The target is the small ribosomal subunit protein bS20, and the binder is a nanobody (VHH), with residues numbered sequentially along each chain.

Target sequence: MSTKSAEKRERQNEKRRMRNRAAKSAIRTSVKKFKAAIEAGDKATAETTMQRSFKLIDTAANKGILHRNTASRTKSRLHAHFNKMNAASAQ

Starting nanobody: QVQLQESGGGLVQPGGSLRLSCAASGSTSSIVLEGWYRQPPGKQREWVATITSGGSTFYADSVKGRFAISRDNAKNTVYLQMNDLKPEDTAVYYCNAYAQRRVSWGQGTQVTVSS

Co-folded model of the target and the binder:
């Protein structure tokens, strides 16, 4: 058993934890901008931030940072807001 | 401007399958979202499914696991595969597209599920 091996594992674990926190923070920021755009009726910003949020969420799910079911549910909630904003104007 | 034309509707028995098509023409490269809606007899139009330009898909709870939306970019066509059809799926089905901050609609295709 090597103390050097244990120290390497701990440094790698810390690096991974920091990456995961950064990814989740980027998602929260993008979703916040999206929700603000929805409340303001800003379709252009809502469209852009929704697409960015989807990309960030998919990337996080592919890296195992988010569970697949969590990623799917989150995207569905964002889409429901966007759909409601645009579908109401159809009639 | 984007123009949409649905096809593939018809009469089917409960448990059966149909595949709807929505062919898009015009400024199709600007499309952000494409979707399917349906209007059951005597009811308001309701959302069914959406596909994004990036390939993400979303479904209403009432159709999850039974319906699948897909896109063939080479043909500018979106499909709705409908399996395990039930009488409550009876409706006029409309496709739409969101492009350039505007929504375009097709004319609709009738789906009737009856024994």
């Amino acid at each position: 058993m090597s103390t050097k091996s244990a120290e390497k594992r701990e440094r790698q674990n810390e690096k991974r934890r920091m990456r995961n926190r950064a990814a989740k923070s980027a998602i929260r920021t993008s979703v916040k901008k999206f929700k603000a755009a929805i409340e303001a009726g800003d379709k252009a910003t809502a469209e852009t931030t929704m697409q960015r949020s989807f990309k960030l969420i998919d990337t996080a799910a592919n890296k195992g940072i988010l569970h697949r079911n969590t990623a799917s549910r989150t995207k569905s909630r964002l889409h429901a807001h966007f759909n409601k904003m645009n579908a109401a104007s159809a009639q | 401007q984007v123009q949409l034309q649905e096809s593939g509707g018809g009469l089917v028995q409960p448990g059966g399958s149909l595949r709807l098509s929505c062919a898009a023409s015009g400024s199709t490269s600007s499309i952000v979202l494409e979707g399917w809606y349906r209007q059951p007899p005597g009811k308001q139009r309701e959302w069914v499914a959406t596909i994004t330009s990036g390939g993400s898909t979303f479904y209403a709870d009432s159709v999850k696991g039974r319906f699948a939306i897909s896109r063939d970019n080479a043909k500018n066509t979106v499909y709705l595969q409908m399996n395990d059809l039930k009488p409550e799926d009876t409706a006029v089905y409309y496709c739409n597209a969101y492009a350039q901050r505007r929504v375009s609609w097709g004319q609709g295709t009738q789906v009737t599920v009856s024994s």

The structures and binding effects described here are computed; they are plausible, but nothing has been measured.

Trial 1 makes a single mutation, F58Q, in CDR2 of the starting design. Phe58 of the binder lies against Phe54, Lys75, Ser76 and His79 of the target, so the mutation trades a greasy aromatic ring for a polar amide. It is predicted to diminish binding, and the starting design remains the current lead. The model no longer gives a dependable placement for Gln58. A likely reason is that a polar side chain is a poor replacement for a hydrophobic one beside the target's Phe54.

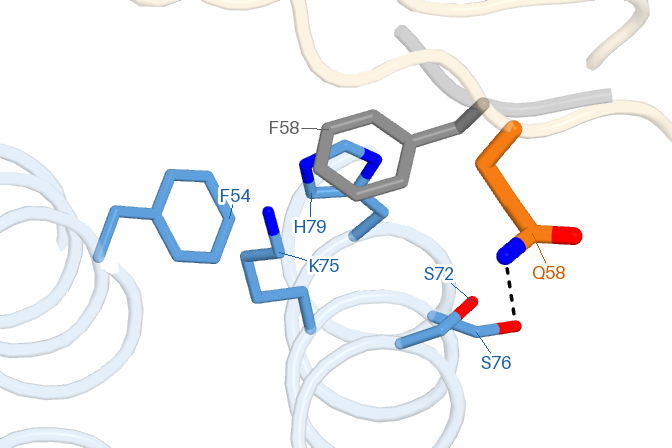
Close-up of F58Q, with the old side chain in gray, the new one in orange and target residues including Phe54, Lys75, Ser76 and His79 in blue. Dashes in these pictures mark polar contacts in a single prediction; the text counts only contacts that most of the models share.

Trial 2 returns to the same position with F58T. Threonine is much smaller than phenylalanine and carries a hydroxyl, and it faces the same four target residues. This mutation, too, is predicted to diminish binding, so the lead does not change. Thr58 has no reliably modelled contacts. The probable cause is lost bulk: threonine has far less hydrophobic surface to offer than the ring it replaces.

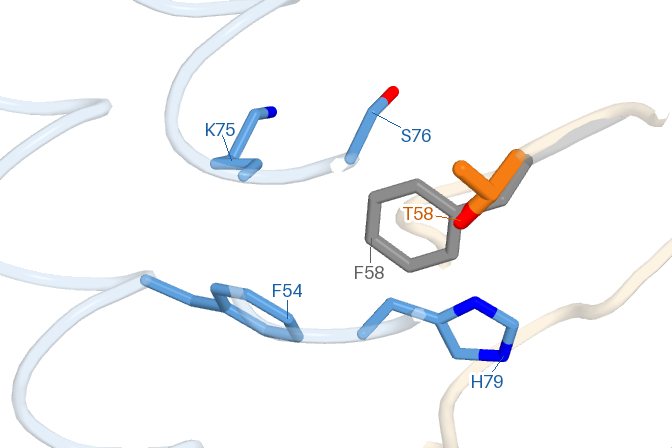
Close-up of F58T laid onto the earlier design's pose, with the target's Phe54, Lys75, Ser76 and His79.

Trial 3 combines four mutations, S56G/F58L/Y98L/R101H. In the current lead, Ser56 in CDR2 makes only marginal contact with the target's Asp58 and Lys75, while Phe58 sits in its usual patch. In CDR3, Tyr98 rests against the target's Glu47, Phe82 and Asn86, and Arg101 against its Ala44. Taken together, the changes are predicted to diminish binding, and the lead stays in place. None of the four new residues is placed with confidence. Replacing Tyr98 with leucine removes both an aromatic ring and a hydroxyl, which may contribute, but the trial cannot separate that from the other three changes. In particular, it does not show that leucine is unsuitable at position 58.

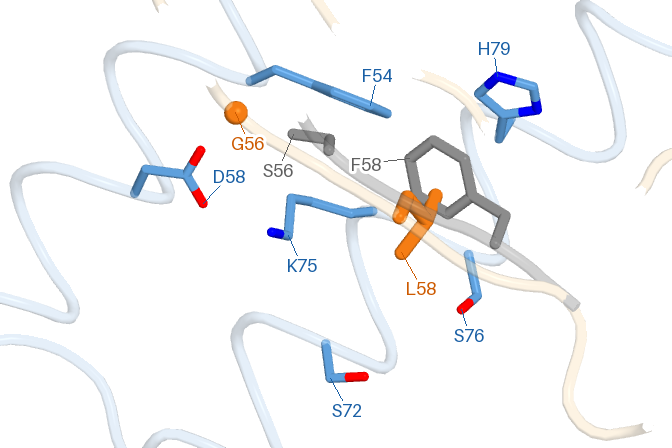
Close-up of F58L and S56G, with target residues including Phe54, Asp58, Lys75 and His79.

Trial 4 pairs V32N with F58H. Val32, in CDR1, packs against the target's Glu47, and Phe58 still covers Phe54, Lys75, Ser76 and His79. Asparagine brings polarity to the first site; histidine keeps a ring at the second, but a smaller and more polar one. The pair is predicted to diminish binding and is not carried forward. Neither new side chain has a trustworthy position in the model. Both mutations give up hydrophobic character, which may be the problem, though the share owed to each is unknown.

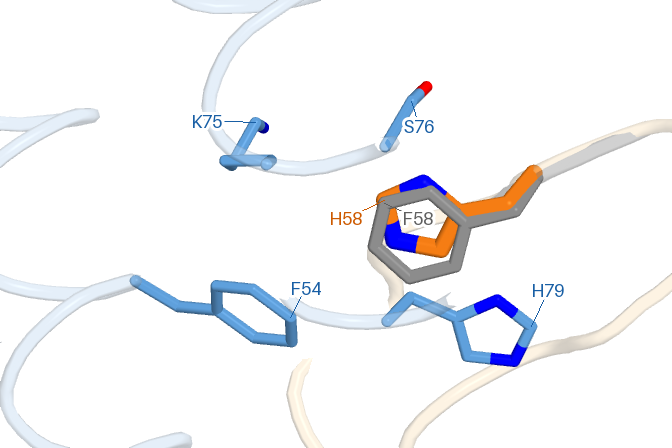
Close-up of F58H laid onto the earlier design's pose, with the target's Phe54, Lys75, Ser76 and His79.

Trial 5 joins S56N to F58Y. Ser56 has its slight contact with the target's Asp58 and Lys75, and asparagine would be a larger polar group there. Tyrosine preserves the ring of Phe58 and adds a hydroxyl. Binding is again predicted to diminish, leaving the lead as it was. The model offers no firm contacts for either replacement. The added hydroxyl may sit poorly in a patch that has so far held a purely hydrophobic side chain, but S56N could equally be responsible.

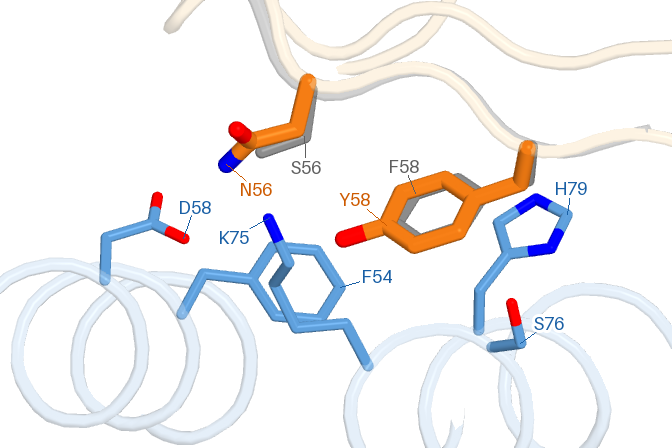
Close-up of F58Y and S56N laid onto the earlier design's pose, with the target's Phe54, Asp58, Lys75, Ser76 and His79.

Trial 6 tests V32P/L33Y/S56N/Y98K. Val32 touches the target's Glu47; its neighbor Leu33 packs against Met50 and Phe82. Ser56 is at the edge near Asp58 and Lys75, and Tyr98 covers Glu47, Phe82 and Asn86. The combination is predicted to diminish binding, and the lead survives. All four new residues lack a settled pose. Y98K puts a flexible charged chain where an aromatic ring had met the target's Phe82, a plausible weakness, but with so many changes at once no single one can be blamed.

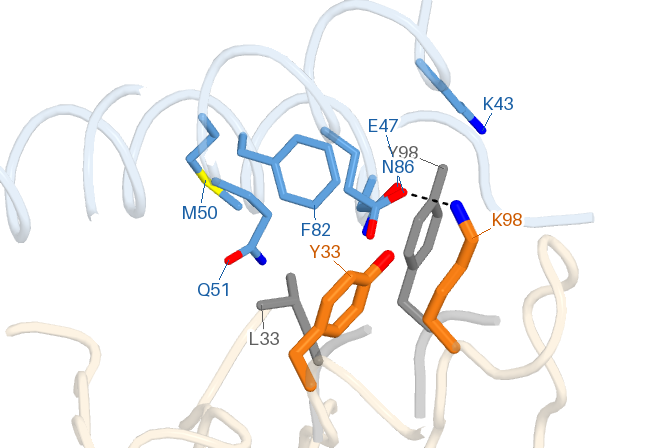
Close-up of Y98K and L33Y, with target residues including Glu47, Met50, Phe82 and Asn86.

Trial 7 sets L33V alongside V103K. Leu33 fills space against the target's Met50 and Phe82, whereas Val103, in CDR3, only grazes Asn86. The first mutation shortens a hydrophobic side chain; the second introduces a positive charge. Together they are predicted to diminish binding, so neither is kept. No dependable contacts are modelled for Val33 or Lys103. Either the lost bulk or the added charge could matter, and this trial alone cannot say which.

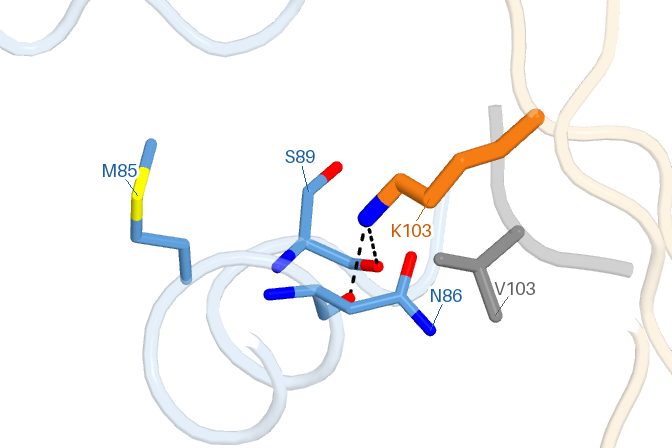
Close-up of V103K, with the target's Met85, Asn86 and Ser89.

Trial 8 takes L33V by itself, which helps to untangle the previous pair. The site is the same: Leu33 against the target's Met50 and Phe82. On its own, the mutation is predicted to diminish binding, and the lead holds. Val33 is not confidently placed. Valine is hydrophobic like leucine but smaller, so the likely fault is reduced reach toward those two target residues. L33V is therefore enough to cause a loss without V103K, whose own effect remains unknown.

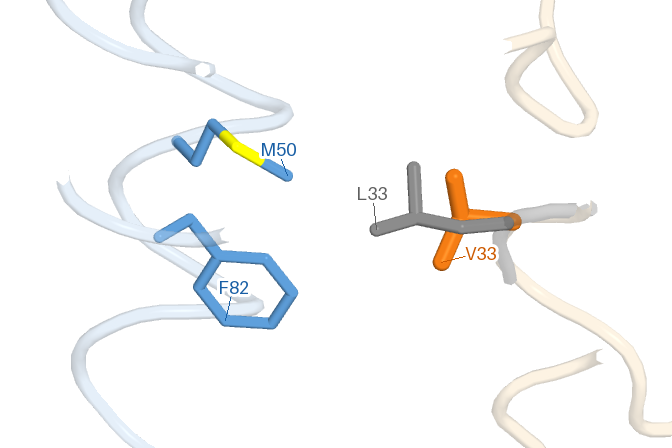
Close-up of L33V laid onto the earlier design's pose, with the target's Met50 and Phe82.

Trial 9 combines S56R with Y98K. Ser56 has its light contact with the target's Asp58 and Lys75, and Tyr98 packs against Glu47, Phe82 and Asn86. Both mutations install long, positively charged side chains. They are predicted to diminish binding, and the lead is unchanged. Neither new residue has a clear place at the interface. Lysine could in principle attract the target's Glu47, but it cannot replace an aromatic ring beside Phe82; S56R also brings positive charge close to the target's Lys75. Which matters more is unresolved.

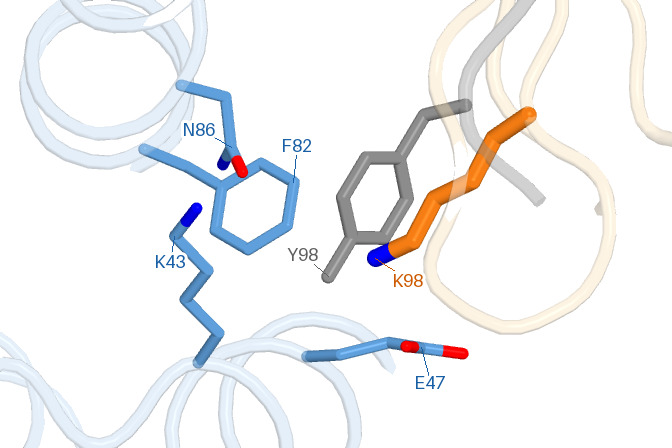
Close-up of Y98K laid onto the earlier design's pose, with the target's Lys43, Glu47, Phe82 and Asn86.

Trial 10 is the single mutation V32I in CDR1. Val32 packs against the target's Glu47, and isoleucine keeps the same branched, hydrophobic character with one more carbon. The change is predicted to boost binding, and the design carrying V32I becomes the current lead. Ile32 still packs against Glu47 and now reaches Gln51 as well. The extra carbon probably accounts for that wider contact.

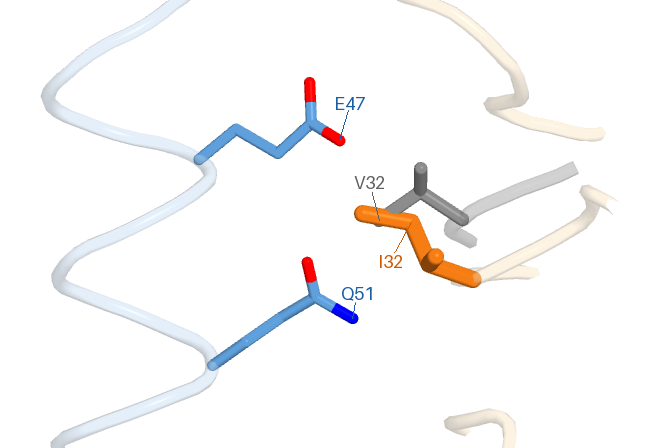
Close-up of V32I, with the target's Glu47 and Gln51.

Trial 11 adds S53N/F58I to this lead. Ser53, in CDR2, has no steady contact with the target, while Phe58 packs against Phe54, Lys75, Ser76 and His79. Asparagine is a longer polar side chain than serine; isoleucine replaces the aromatic ring with a compact aliphatic group. The pair is predicted to boost binding, and both mutations are carried forward. Asn53 now hydrogen-bonds to the target's Gln51, and Ile58 keeps all four of Phe58's neighbors. Nearby, Ser56 packs on Phe54 and hydrogen-bonds to Asp58, and the backbone of Thr57 hydrogen-bonds to Lys75. Isoleucine seems to preserve the hydrophobic contact that the patch favors, but the gain belongs to the pair, not to either mutation alone.

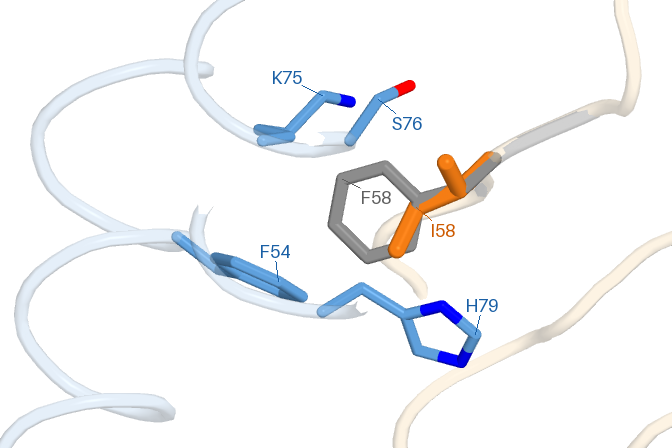
Close-up of F58I, with the old binder laid onto the new pose and the target's Phe54, Lys75, Ser76 and His79.

Trial 12 makes one conservative change, R101K, in CDR3. In the current lead, Arg101 packs against the target's Lys43. Lysine retains the positive charge in a different shape. It is predicted to diminish binding, so arginine stays. Lys101 still packs against Lys43, and the listed contacts therefore do not explain the loss.

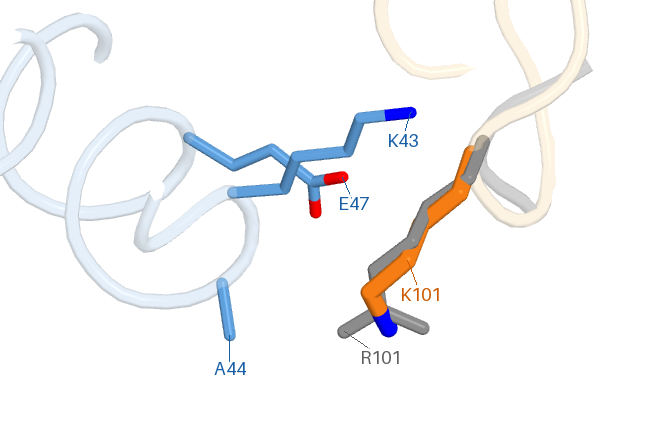
Close-up of R101K, with the target's Lys43, Ala44 and Glu47.

Trial 13 brings together N53V/S56I/Y59N/R101K. Asn53 hydrogen-bonds to the target's Gln51; Ser56 packs on Phe54 and hydrogen-bonds to Asp58 and Lys75. Tyr59 has a faint contact with Ser76, and Arg101 lies against Lys43. This set is predicted to diminish binding by a large margin, and the lead is retained. None of the replacements is modelled in a dependable position. N53V and S56I both remove side chains able to hydrogen-bond, a likely contributor. R101K is already unfavorable alone, however, so the blame cannot be divided.

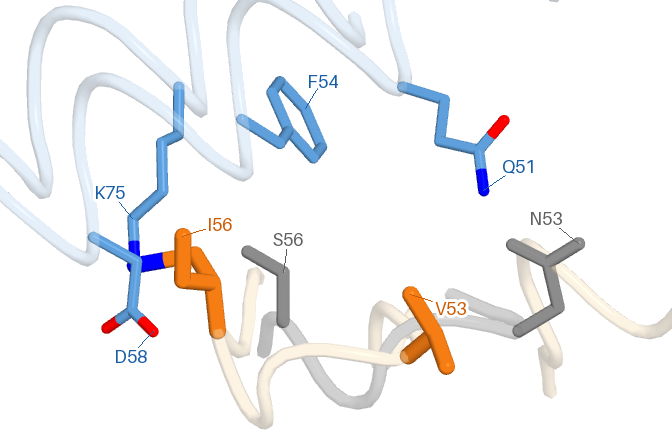
Close-up of S56I and N53V, with the target's Gln51, Phe54, Asp58 and Lys75.

Trial 14 tries I32K/L33D/N53K/Y98Q. Ile32 packs on the target's Glu47 and Gln51, and Leu33 on Met50 and Phe82. Asn53 hydrogen-bonds to Gln51. Tyr98 packs on Glu47, Phe82 and Asn86, and also hydrogen-bonds to Glu47 and Asn86. Binding is predicted to diminish sharply, and nothing is carried forward. The four new side chains have no reliable contacts. Placing a charged aspartate where leucine had met Met50 and Phe82 is an obvious mismatch, but its share of the loss is not isolated.

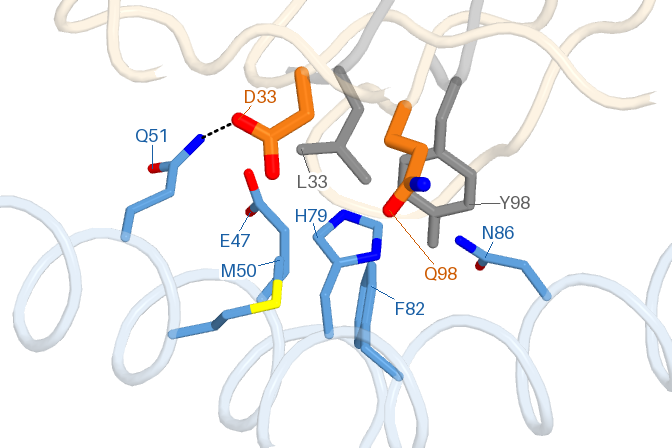
Close-up of Y98Q and L33D, with target residues including Glu47, Met50, Phe82 and Asn86.

Trial 15 is T28V, in CDR1. Thr28 has no steady contact with the target, and valine swaps its hydroxyl for a methyl group at almost the same size. The mutation is predicted to leave binding essentially unchanged, and the lead keeps its threonine. Val28 has no steady contact either, which fits the flat result.

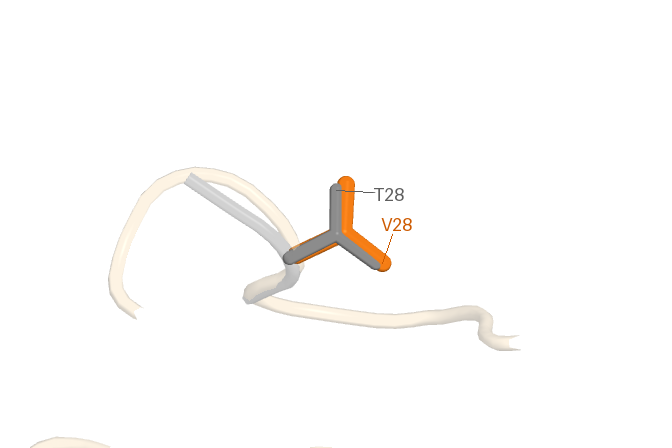
Close-up of T28V, with no target residue close enough to be drawn.

Trial 16 makes the narrow change Y98F in CDR3. Tyr98 packs on the target's Glu47, Phe82 and Asn86 and hydrogen-bonds to Glu47 and Asn86. Phenylalanine keeps the ring and loses only the hydroxyl. Even so, the mutation is predicted to diminish binding strongly, and Tyr98 stays. Phe98 is left without a confident placement. Since the hydroxyl is the only thing removed, its hydrogen bonding is probably important here, in addition to the ring's packing.

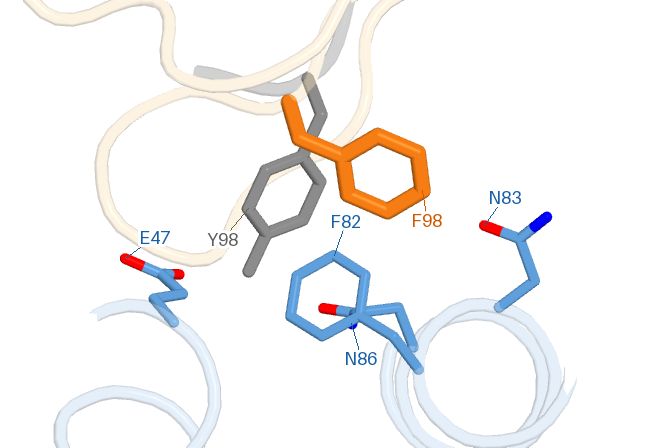
Close-up of Y98F, with the target's Glu47, Phe82, Asn83 and Asn86.

Trial 17 combines L33M/I58L/R101Y/V103T. Leu33 packs on the target's Met50 and Phe82, Ile58 on Phe54, Lys75, Ser76 and His79, and Arg101 on Lys43. Val103 has no steady contact. The set is predicted to boost binding, and all four mutations enter the lead. Met33 keeps Met50 and Phe82 and adds His79. Leu58 holds on to Phe54, Lys75 and His79 but not Ser76. Tyr101 touches Lys43, Ala44 and Glu47, while Thr103 still has no steady contact. The broader contacts of Met33 and Tyr101 may help, as both are sizeable side chains, but the credit belongs to the group.

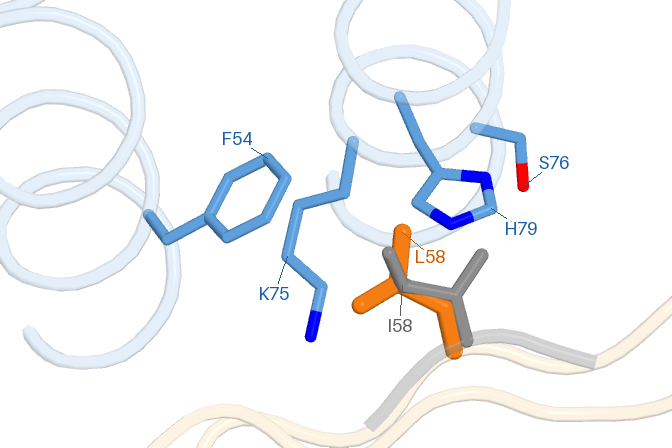
Close-up of I58L, with the target's Phe54, Lys75, Ser76 and His79.

That last lead is the best design overall, and it is predicted to bind far better than the starting one. It differs from the start by V32I/L33M/S53N/F58L/R101Y/V103T.

Best design: QVQLQESGGGLVQPGGSLRLSCAASGSTSSIIMEGWYRQPPGKQREWVATITNGGSTLYADSVKGRFAISRDNAKNTVYLQMNDLKPEDTAVYYCNAYAQYRTSWGQGTQVTVSS

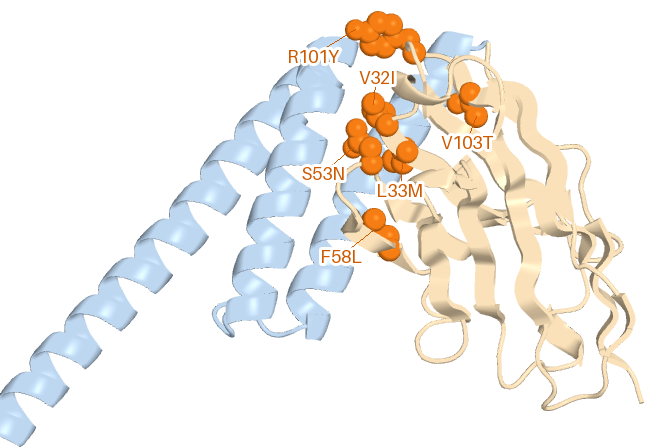
The whole final complex, with the target in pale blue, the binder in pale orange and the side chains that differ from the start as orange spheres.

What this target wants, as far as the predictions show, is a hydrophobic core with well-placed polar contacts around it. Position 33 favors a long hydrophobic side chain against the target's Met50 and Phe82: leucine serves, methionine appears in the best design, and valine is too short. Position 32 favors isoleucine over valine beside Glu47; asparagine, proline and lysine appear only in losing combinations.

Position 58 favors a hydrophobic side chain near Phe54, Lys75 and His79. Glutamine and threonine each lose alone. Isoleucine and leucine both occur in improved designs, although leucine also occurs in a losing group, so its surroundings may matter. Histidine and tyrosine remain doubtful because they were tested only with partners.

Position 98 has the clearest demand: keep tyrosine, with both its ring and its hydroxyl, against Glu47, Phe82 and Asn86. At position 101, lysine is worse than arginine, and tyrosine is promising but untested alone. Serine at 56 is worth keeping for its contacts with Phe54, Asp58 and Lys75; every replacement tried there sits in a losing combination, though none was isolated. Asparagine at 53 arrived with a gain, but its hydrogen bond to Gln51 is not among the best design's confident contacts, so its value is less certain.

The predictions therefore favor avoiding polar replacements at 58, shortening at 33 and any loss of the tyrosine at 98. Position 28, away from the target, offers little to gain from the one change tried.